The chemical problem at this site is how to cover a patch of exposed leucines while accommodating the backbone polar groups and acidic side chains around it. Burying hydrocarbon is generally favorable, but a polar group stripped of its water needs a new partner. The target is bis(5'-nucleosyl)-tetraphosphatase [asymmetrical] from Bilateria, and the binder is a helical minibinder of 63 residues.

Target sequence: MSPRACGFIVFRRLRQQQQQRAAVEFLLLQTSYGGNHWTPPKGHVDPGENDLQTALRETHEEAGLGSEHLLLIPGFQHVMQYNVPKRNGGGVNLKTVVYLLAELKGGTEGQAVTLSHEHVAYRWCDVDEACCLAKFQEMQEALRSAHTTIVKEDEAGTLKK

Starting binder: MSEEEKKEKKKEEKLEWFREAILEAIKNFKENYEKNKGKEGFFKEQAELFSLLIENYLEVLLS

Computed backbone of the complex, before any changes:
Amino acid sequence: MSPRACGFIVFRRLRQQQQQRAAVEFLLLQTSYGGNHWTPPKGHVDPGENDLQTALRETHEEAGLGSEHLLLIPGFQHVMQYNVPKRNGGGVNLKTVVYLLAELKGGTEGQAVTLSHEHVAYRWCDVDEACCLAKFQEMQEALRSAHTTIVKEDEAGTLKK
Amino acid sequence: MSEEEKKEKKKEEKLEWFREAILEAIKNFKENYEKNKGKEGFFKEQAELFSLLIENYLEVLLS
């Protein structure tokens, strides 16, 4: 049985900017356990949930952001897969993490993050800072893919007006 | 194609994506209803999912 987790890469827009590279910030949460990793909100898929349900539930639980605070970016999905050791040392299990993409409504004036006890800190980071904090190449690839998607949306003019 | 026509085509693509996501959510709800109807929070979580999808669909539609 391979574990599956889903989450939202959540971003917000900065109000005024003269450089496009600083146009958005990504939400990262730092766990209170393990290696104190920085990732977007995510968690395991419950029986009967699809990925979107899981991402929404986990984002609400871990960051206090619910359906009324988020704008879903249609069509984005980034799948990460990596091996984790089996409990008895007899090989590895394949773990899958799926990230969807959502915008925090209201930019820097949007709903404030409220952490659960499973996290000790949060940060809003531009893409370079987010990749630095995340450390893992697979997470860095997901964040860069999300950033590319956002830039393409801005070039189409949809998000600017 | 004009910039206005490109924007309308992109808008329709987003609307279609949301319509398909809503239909999938309905299908998933129906398939899992009997198994989950007694679980605490099941209907609230379904309402949150549909709220997300419908509100975002409407924001695109009315933009």

Nothing here is measured experimentally; all structures and binding effects are computational predictions. Each mutation is made in the best binder so far, the incumbent, and the mutant is compared with it.

## Mutant 1: N56L

The prediction for N56L is a large setback. In the incumbent, N56 on helix 2 hydrogen-bonds to the backbone of target L70 and L72 and rests against target L71 and L72. Leucine is similar in size but cannot form those bonds, and the mutant has no reliable bound arrangement. Despite its greasy neighbors, this position probably needs to satisfy polar backbone.

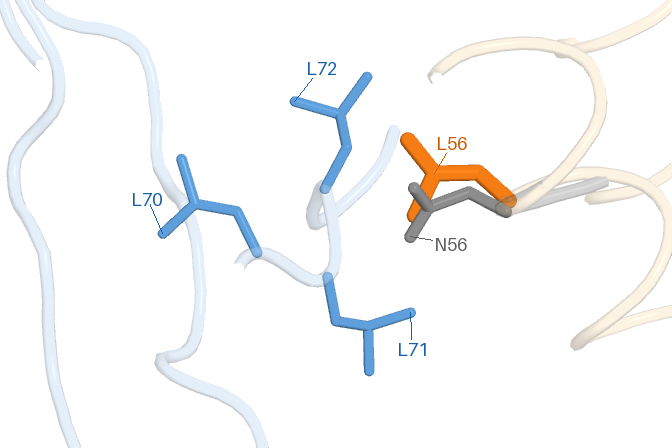
N56L is overlaid on the earlier pose beside target L70, L71 and L72, with the old side chain gray, the new one orange and target residues blue. Only one of the repeated predictions is pictured each time, with dashes for its possible hydrogen bonds; only those that persist from model to model count as bonds in the text.

## Mutant 2: K35R

For binding to the target, K35R is predicted to be strongly detrimental. K35, on helix 1, makes no persistent target contact, yet with arginine the binder cannot be placed with confidence. The charge is unchanged, and the contacts do not explain the result.

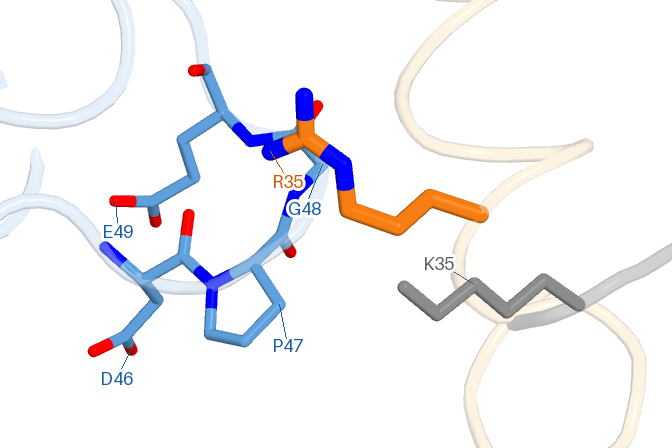
K35R is overlaid on the earlier pose, with target D46, P47, G48 and E49.

## Mutant 3: N36E

Following N36E, the binder is expected to bind more tightly. N36 on helix 1 grazes P47 and G48 in a target loop, while the glutamate grazes only P47. No new contact accounts for the gain, though glutamate's greater preference for helices may contribute. This mutant becomes the incumbent.

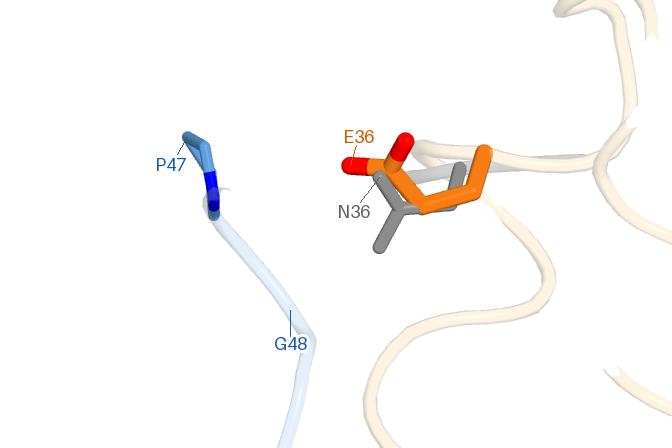
N36E is shown with target P47 and G48.

## Mutant 4: L49P

In summary, L49P is a major predicted setback. Binder L49 lies against target L52 and Q53, and proline leaves no convincing complex. Proline has less hydrocarbon to offer and lacks the backbone NH that a helix uses, so it probably disturbs both the packing and helix 2 itself.

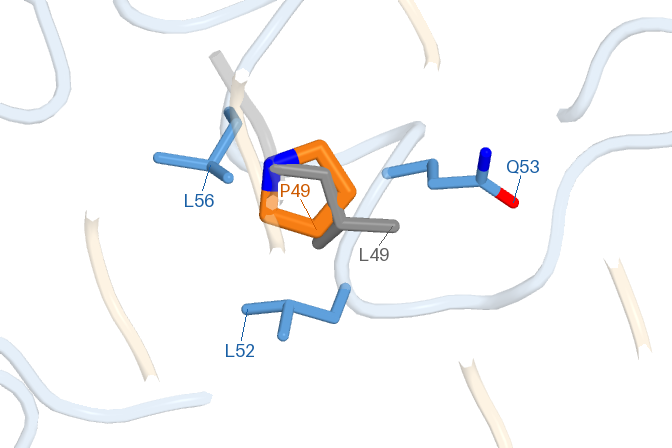
L49P is shown with target L52, Q53 and L56.

## Mutant 5: K10I

For predicted binding, K10I is neutral. K10 on helix 1 forms a salt bridge with target E153 in the starting design, but only brushes target E153 and A156 in the incumbent. Isoleucine settles against target T158 instead, to no clear advantage, and lysine stays.

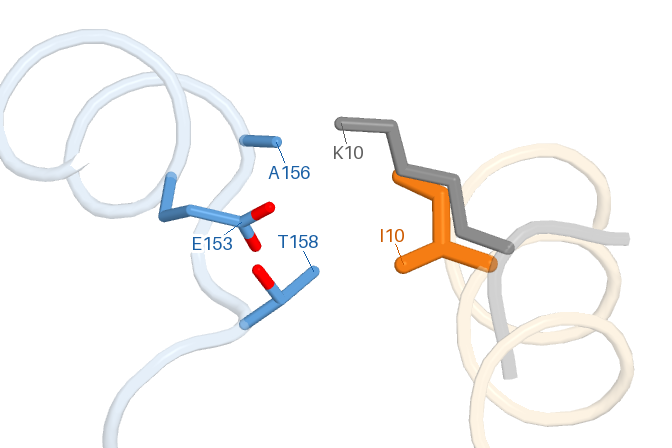
K10I is shown with target E153, A156 and T158.

## Mutant 6: K10T

With K10T, the binder is expected to bind about as tightly as the incumbent. Threonine gives up lysine's faint contacts, and binder N56 stops packing against target L72. Together with K10I, this suggests that position 10 contributes little. The mutation is not kept.

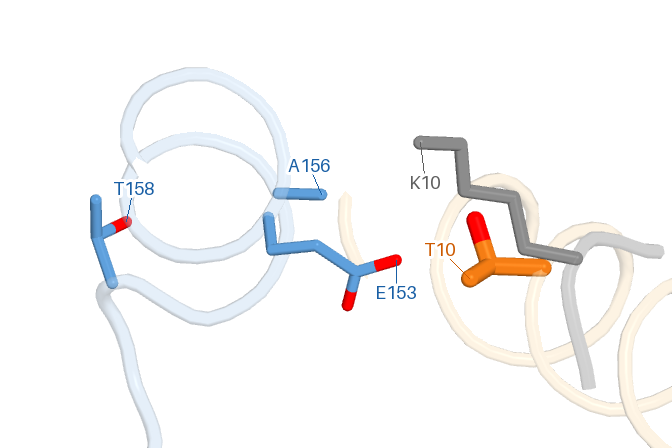
K10T is shown with target E153, A156 and T158.

## Mutant 7: E48T

The computed verdict on E48T is a setback. E48 on helix 2 hydrogen-bonds to target S67, although it sits near the like charge of target E68. Threonine removes that charge but hardly reaches S67. Binder W17 also loses contact with target L72, and binder N56 with target L71. These losses apparently outweigh any relief from repulsion.

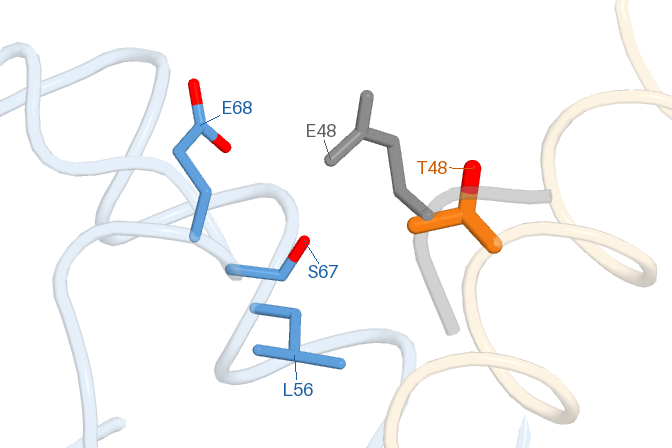
E48T is shown with target L56, S67 and E68.

## Mutant 8: N56Y

For modelled binding, N56Y is severely detrimental. The incumbent's N56 nestles against target L71 and L72 and hydrogen-bonds to the L72 backbone; tyrosine yields no dependable placement. Its hydroxyl can form hydrogen bonds, but sits at the far end of a bulky ring. Alongside N56L, this suggests that both compactness and polarity matter here.

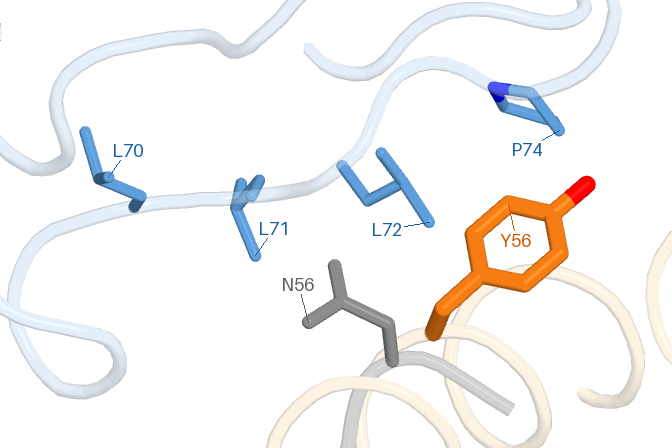
N56Y is shown with target L70, L71, L72 and P74.

## Mutant 9: E45Q

After E45Q, predicted binding is about as tight as before. E45 on helix 2 leans on target R57 and lies near the acidic target E49. Glutamine keeps the R57 contact and removes the like-charge pairing. That repulsion may be mild, or offset by attraction to the arginine. E45 stays.

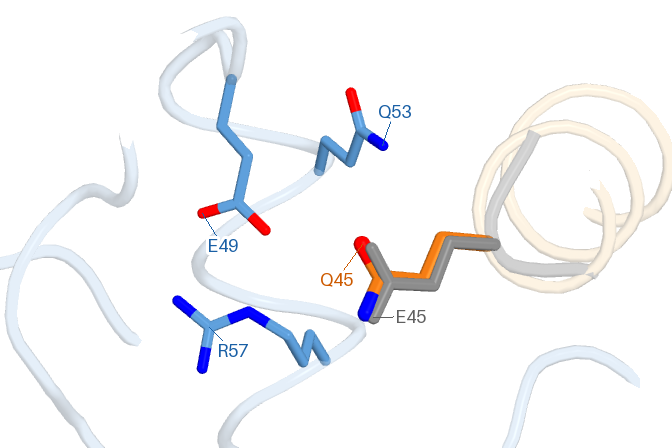
E45Q is shown with target E49, Q53 and R57.

## Mutant 10: E24A

E24A amounts to a predicted setback. E24 on helix 1 only skims target N50, and alanine makes no lasting contact. So faint an interaction does not readily explain the loss.

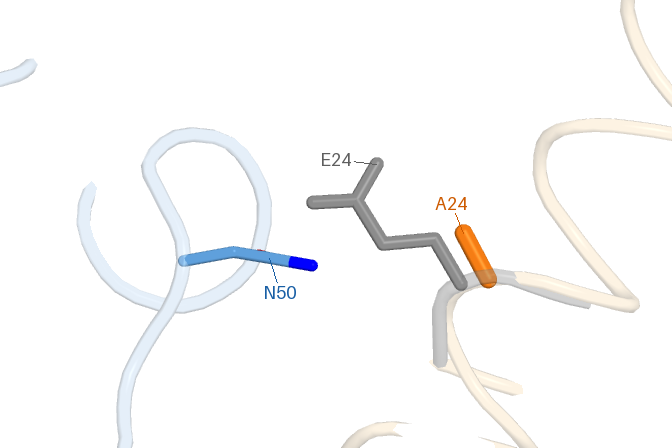
E24A is shown with target N50.

## Mutant 11: E24L

For binding, E24L is computed to be highly detrimental. Where glutamate lightly touches target N50, the leucine mutant has no trustworthy binding geometry. Both replacements tried here are nonpolar, so the position may need charge or polarity, with a larger hydrophobic group costing more.

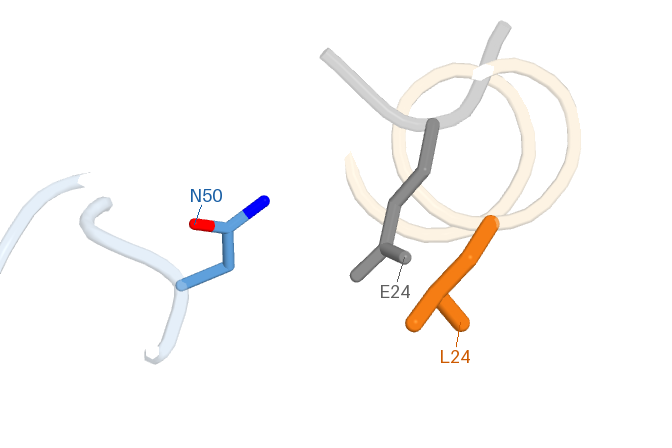
E24L is shown with target N50.

## Mutant 12: L52I

Following L52I, the binder is predicted to bind less tightly. Binder L52, on helix 2 and distinct from the target's own L52, fits against target L56 and S67. Isoleucine keeps these neighbors and adds target L72. However, binder W17 loses that same L72, and binder E48 loses its hydrogen bond to target S67 along with its proximity to target E68. An added local contact need not improve the whole interface.

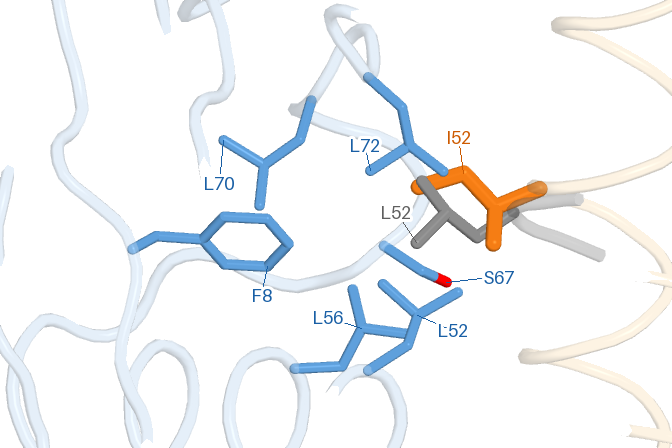
L52I is shown with target F8, L52, L56, S67, L70 and L72.

## Mutant 13: L52S

The modelled result of L52S is a large setback. Leucine's packing against target L56 and S67 gives way to a complex too uncertain to interpret. A small polar serine probably leaves this largely hydrophobic patch poorly covered.

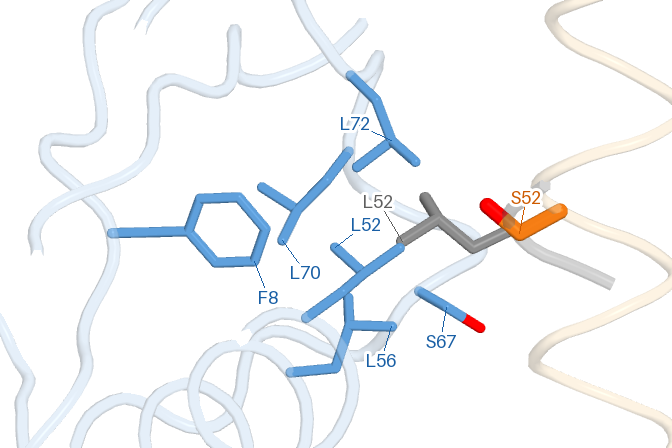
L52S is shown with target F8, L52, L56, S67, L70 and L72.

## Mutant 14: F18Y

For expected affinity, F18Y is neutral. F18 on helix 1 covers target L72 and P74. Tyrosine retains P74 and trades the L72 packing for a hydrogen bond to its backbone. Elsewhere, binder E59 gains a salt bridge to target K105, while binder N56 loses packing against target L72. The exchanges seem to balance, and phenylalanine stays.

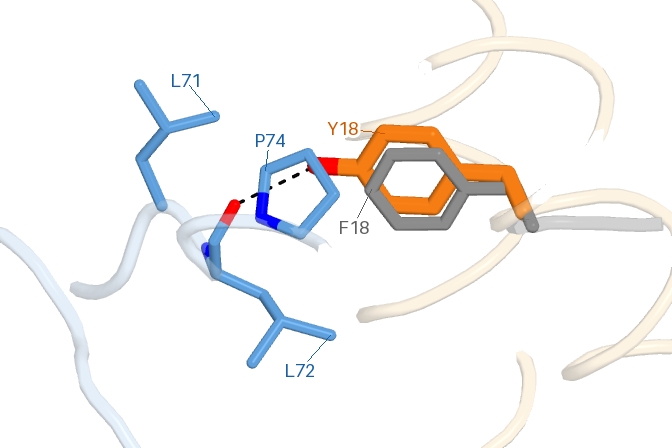
F18Y is shown with target L71, L72 and P74.

## Mutant 15: L52V

With L52V, the binder is predicted to hold the target about as tightly as the incumbent does. Valine keeps target S67 and exchanges target L56 for L72. Binder W17 and E48 lose the same contacts as in L52I, so those losses alone cannot explain why isoleucine fares worse. Leucine is retained.

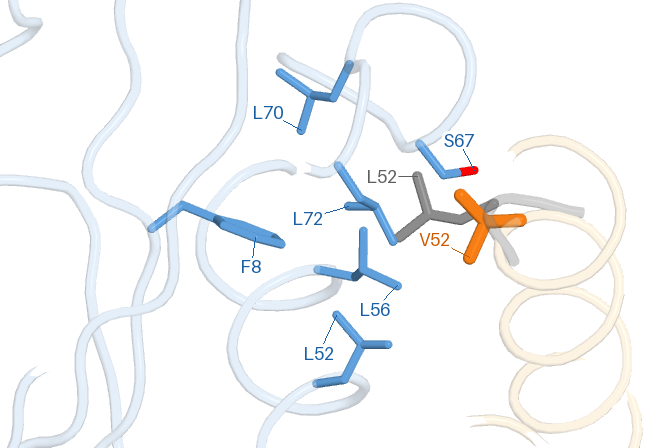
L52V is shown with target F8, L52, L56, S67, L70 and L72.

## Mutant 16: Q46F

The prediction for Q46F is an improvement. At this helix 2 position, both side chains make only glancing contact with target Q53. Elsewhere, binder E36 now packs against target P47 and G48, and binder E45 against target E49. Binder W17 loses target L72, and binder E48 parts from target S67 and E68. The benefit may be indirect, through closer seating on the target loop. This mutant, which also carries N36E, becomes the incumbent.

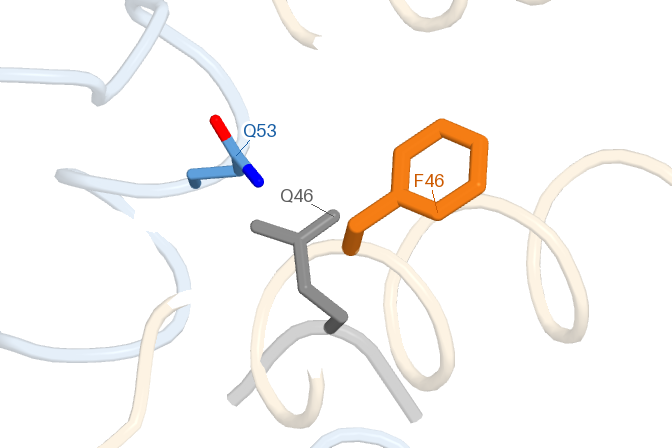
Q46F is shown with target Q53.

## Mutant 17: W17Y

For predicted binding, W17Y is strongly detrimental. W17 on helix 1 lies over target P74 and G75. Tyrosine keeps these and adds target L72; binder L53 gains contact with target L52, while binder L52 loses target L72. These shifts do not explain so large a drop, although tryptophan's broader ring may cover the loop better.

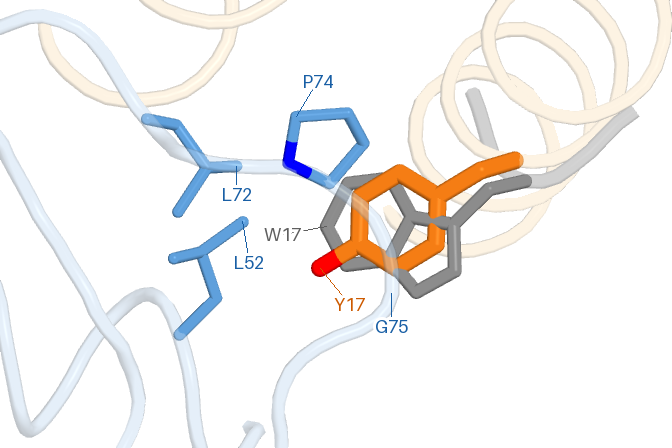
W17Y is shown with target L52, L72, P74 and G75.

## Mutant 18: L52W

Following L52W, the binder is expected to bind more tightly. The incumbent's leucine touches target L56, S67 and L72. Tryptophan keeps them, reaches target F8 and L70, and hydrogen-bonds to the backbone of target S67 and L70. Binder W17 regains target L72, and binder E48 packs against target S67 and recovers its hydrogen bond. The indole probably suits this patch because it combines a broad nonpolar face with an NH donor. The mutation is kept.

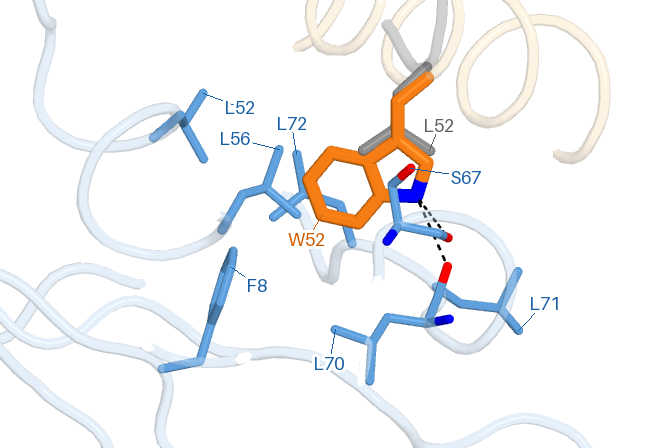
L52W is shown with target F8, L52, L56, S67, L70, L71 and L72.

## The resulting design

The best design carries N36E, Q46F and L52W. It is predicted to bind far better than the starting binder, with a confidently modelled interface.

Final sequence: MSEEEKKEKKKEEKLEWFREAILEAIKNFKENYEKEKGKEGFFKEFAELFSWLIENYLEVLLS

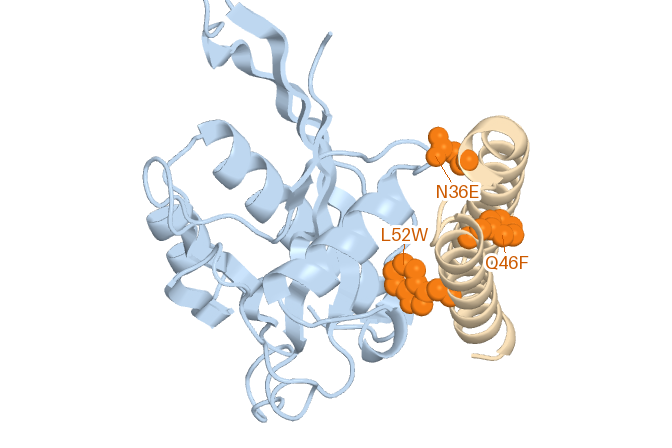
The final complex shows the target in pale blue and the binder in pale orange, with E36, F46 and W52 as orange spheres.

## What this target wants

The predictions favor hydrophobic coverage combined with hydrogen bonds to the target's backbone. On helix 2, that means tryptophan at 52 for the patch around target F8, L56 and L70, a compact asparagine at 56 for the backbone of target L72, leucine at 49 against target L52 and Q53, and glutamate at 48 to reach target S67.

On helix 1, they favor tryptophan at 17 and accept phenylalanine or tyrosine at 18, beside target P74. Binder K14 pairs with target E153, and binder N28 and N32 meet target G48, though no mutant tests these. At the margins, binder E36 and F46 are preferred for less certain reasons, while positions 10 and 45 tolerate the replacements tried.

The predictions argue against proline at 49, serine or isoleucine at 52, leucine or tyrosine at 56, threonine at 48 and tyrosine at 17. They also disfavor alanine or leucine at 24 and arginine at 35, so a position with little target contact is not necessarily free to change.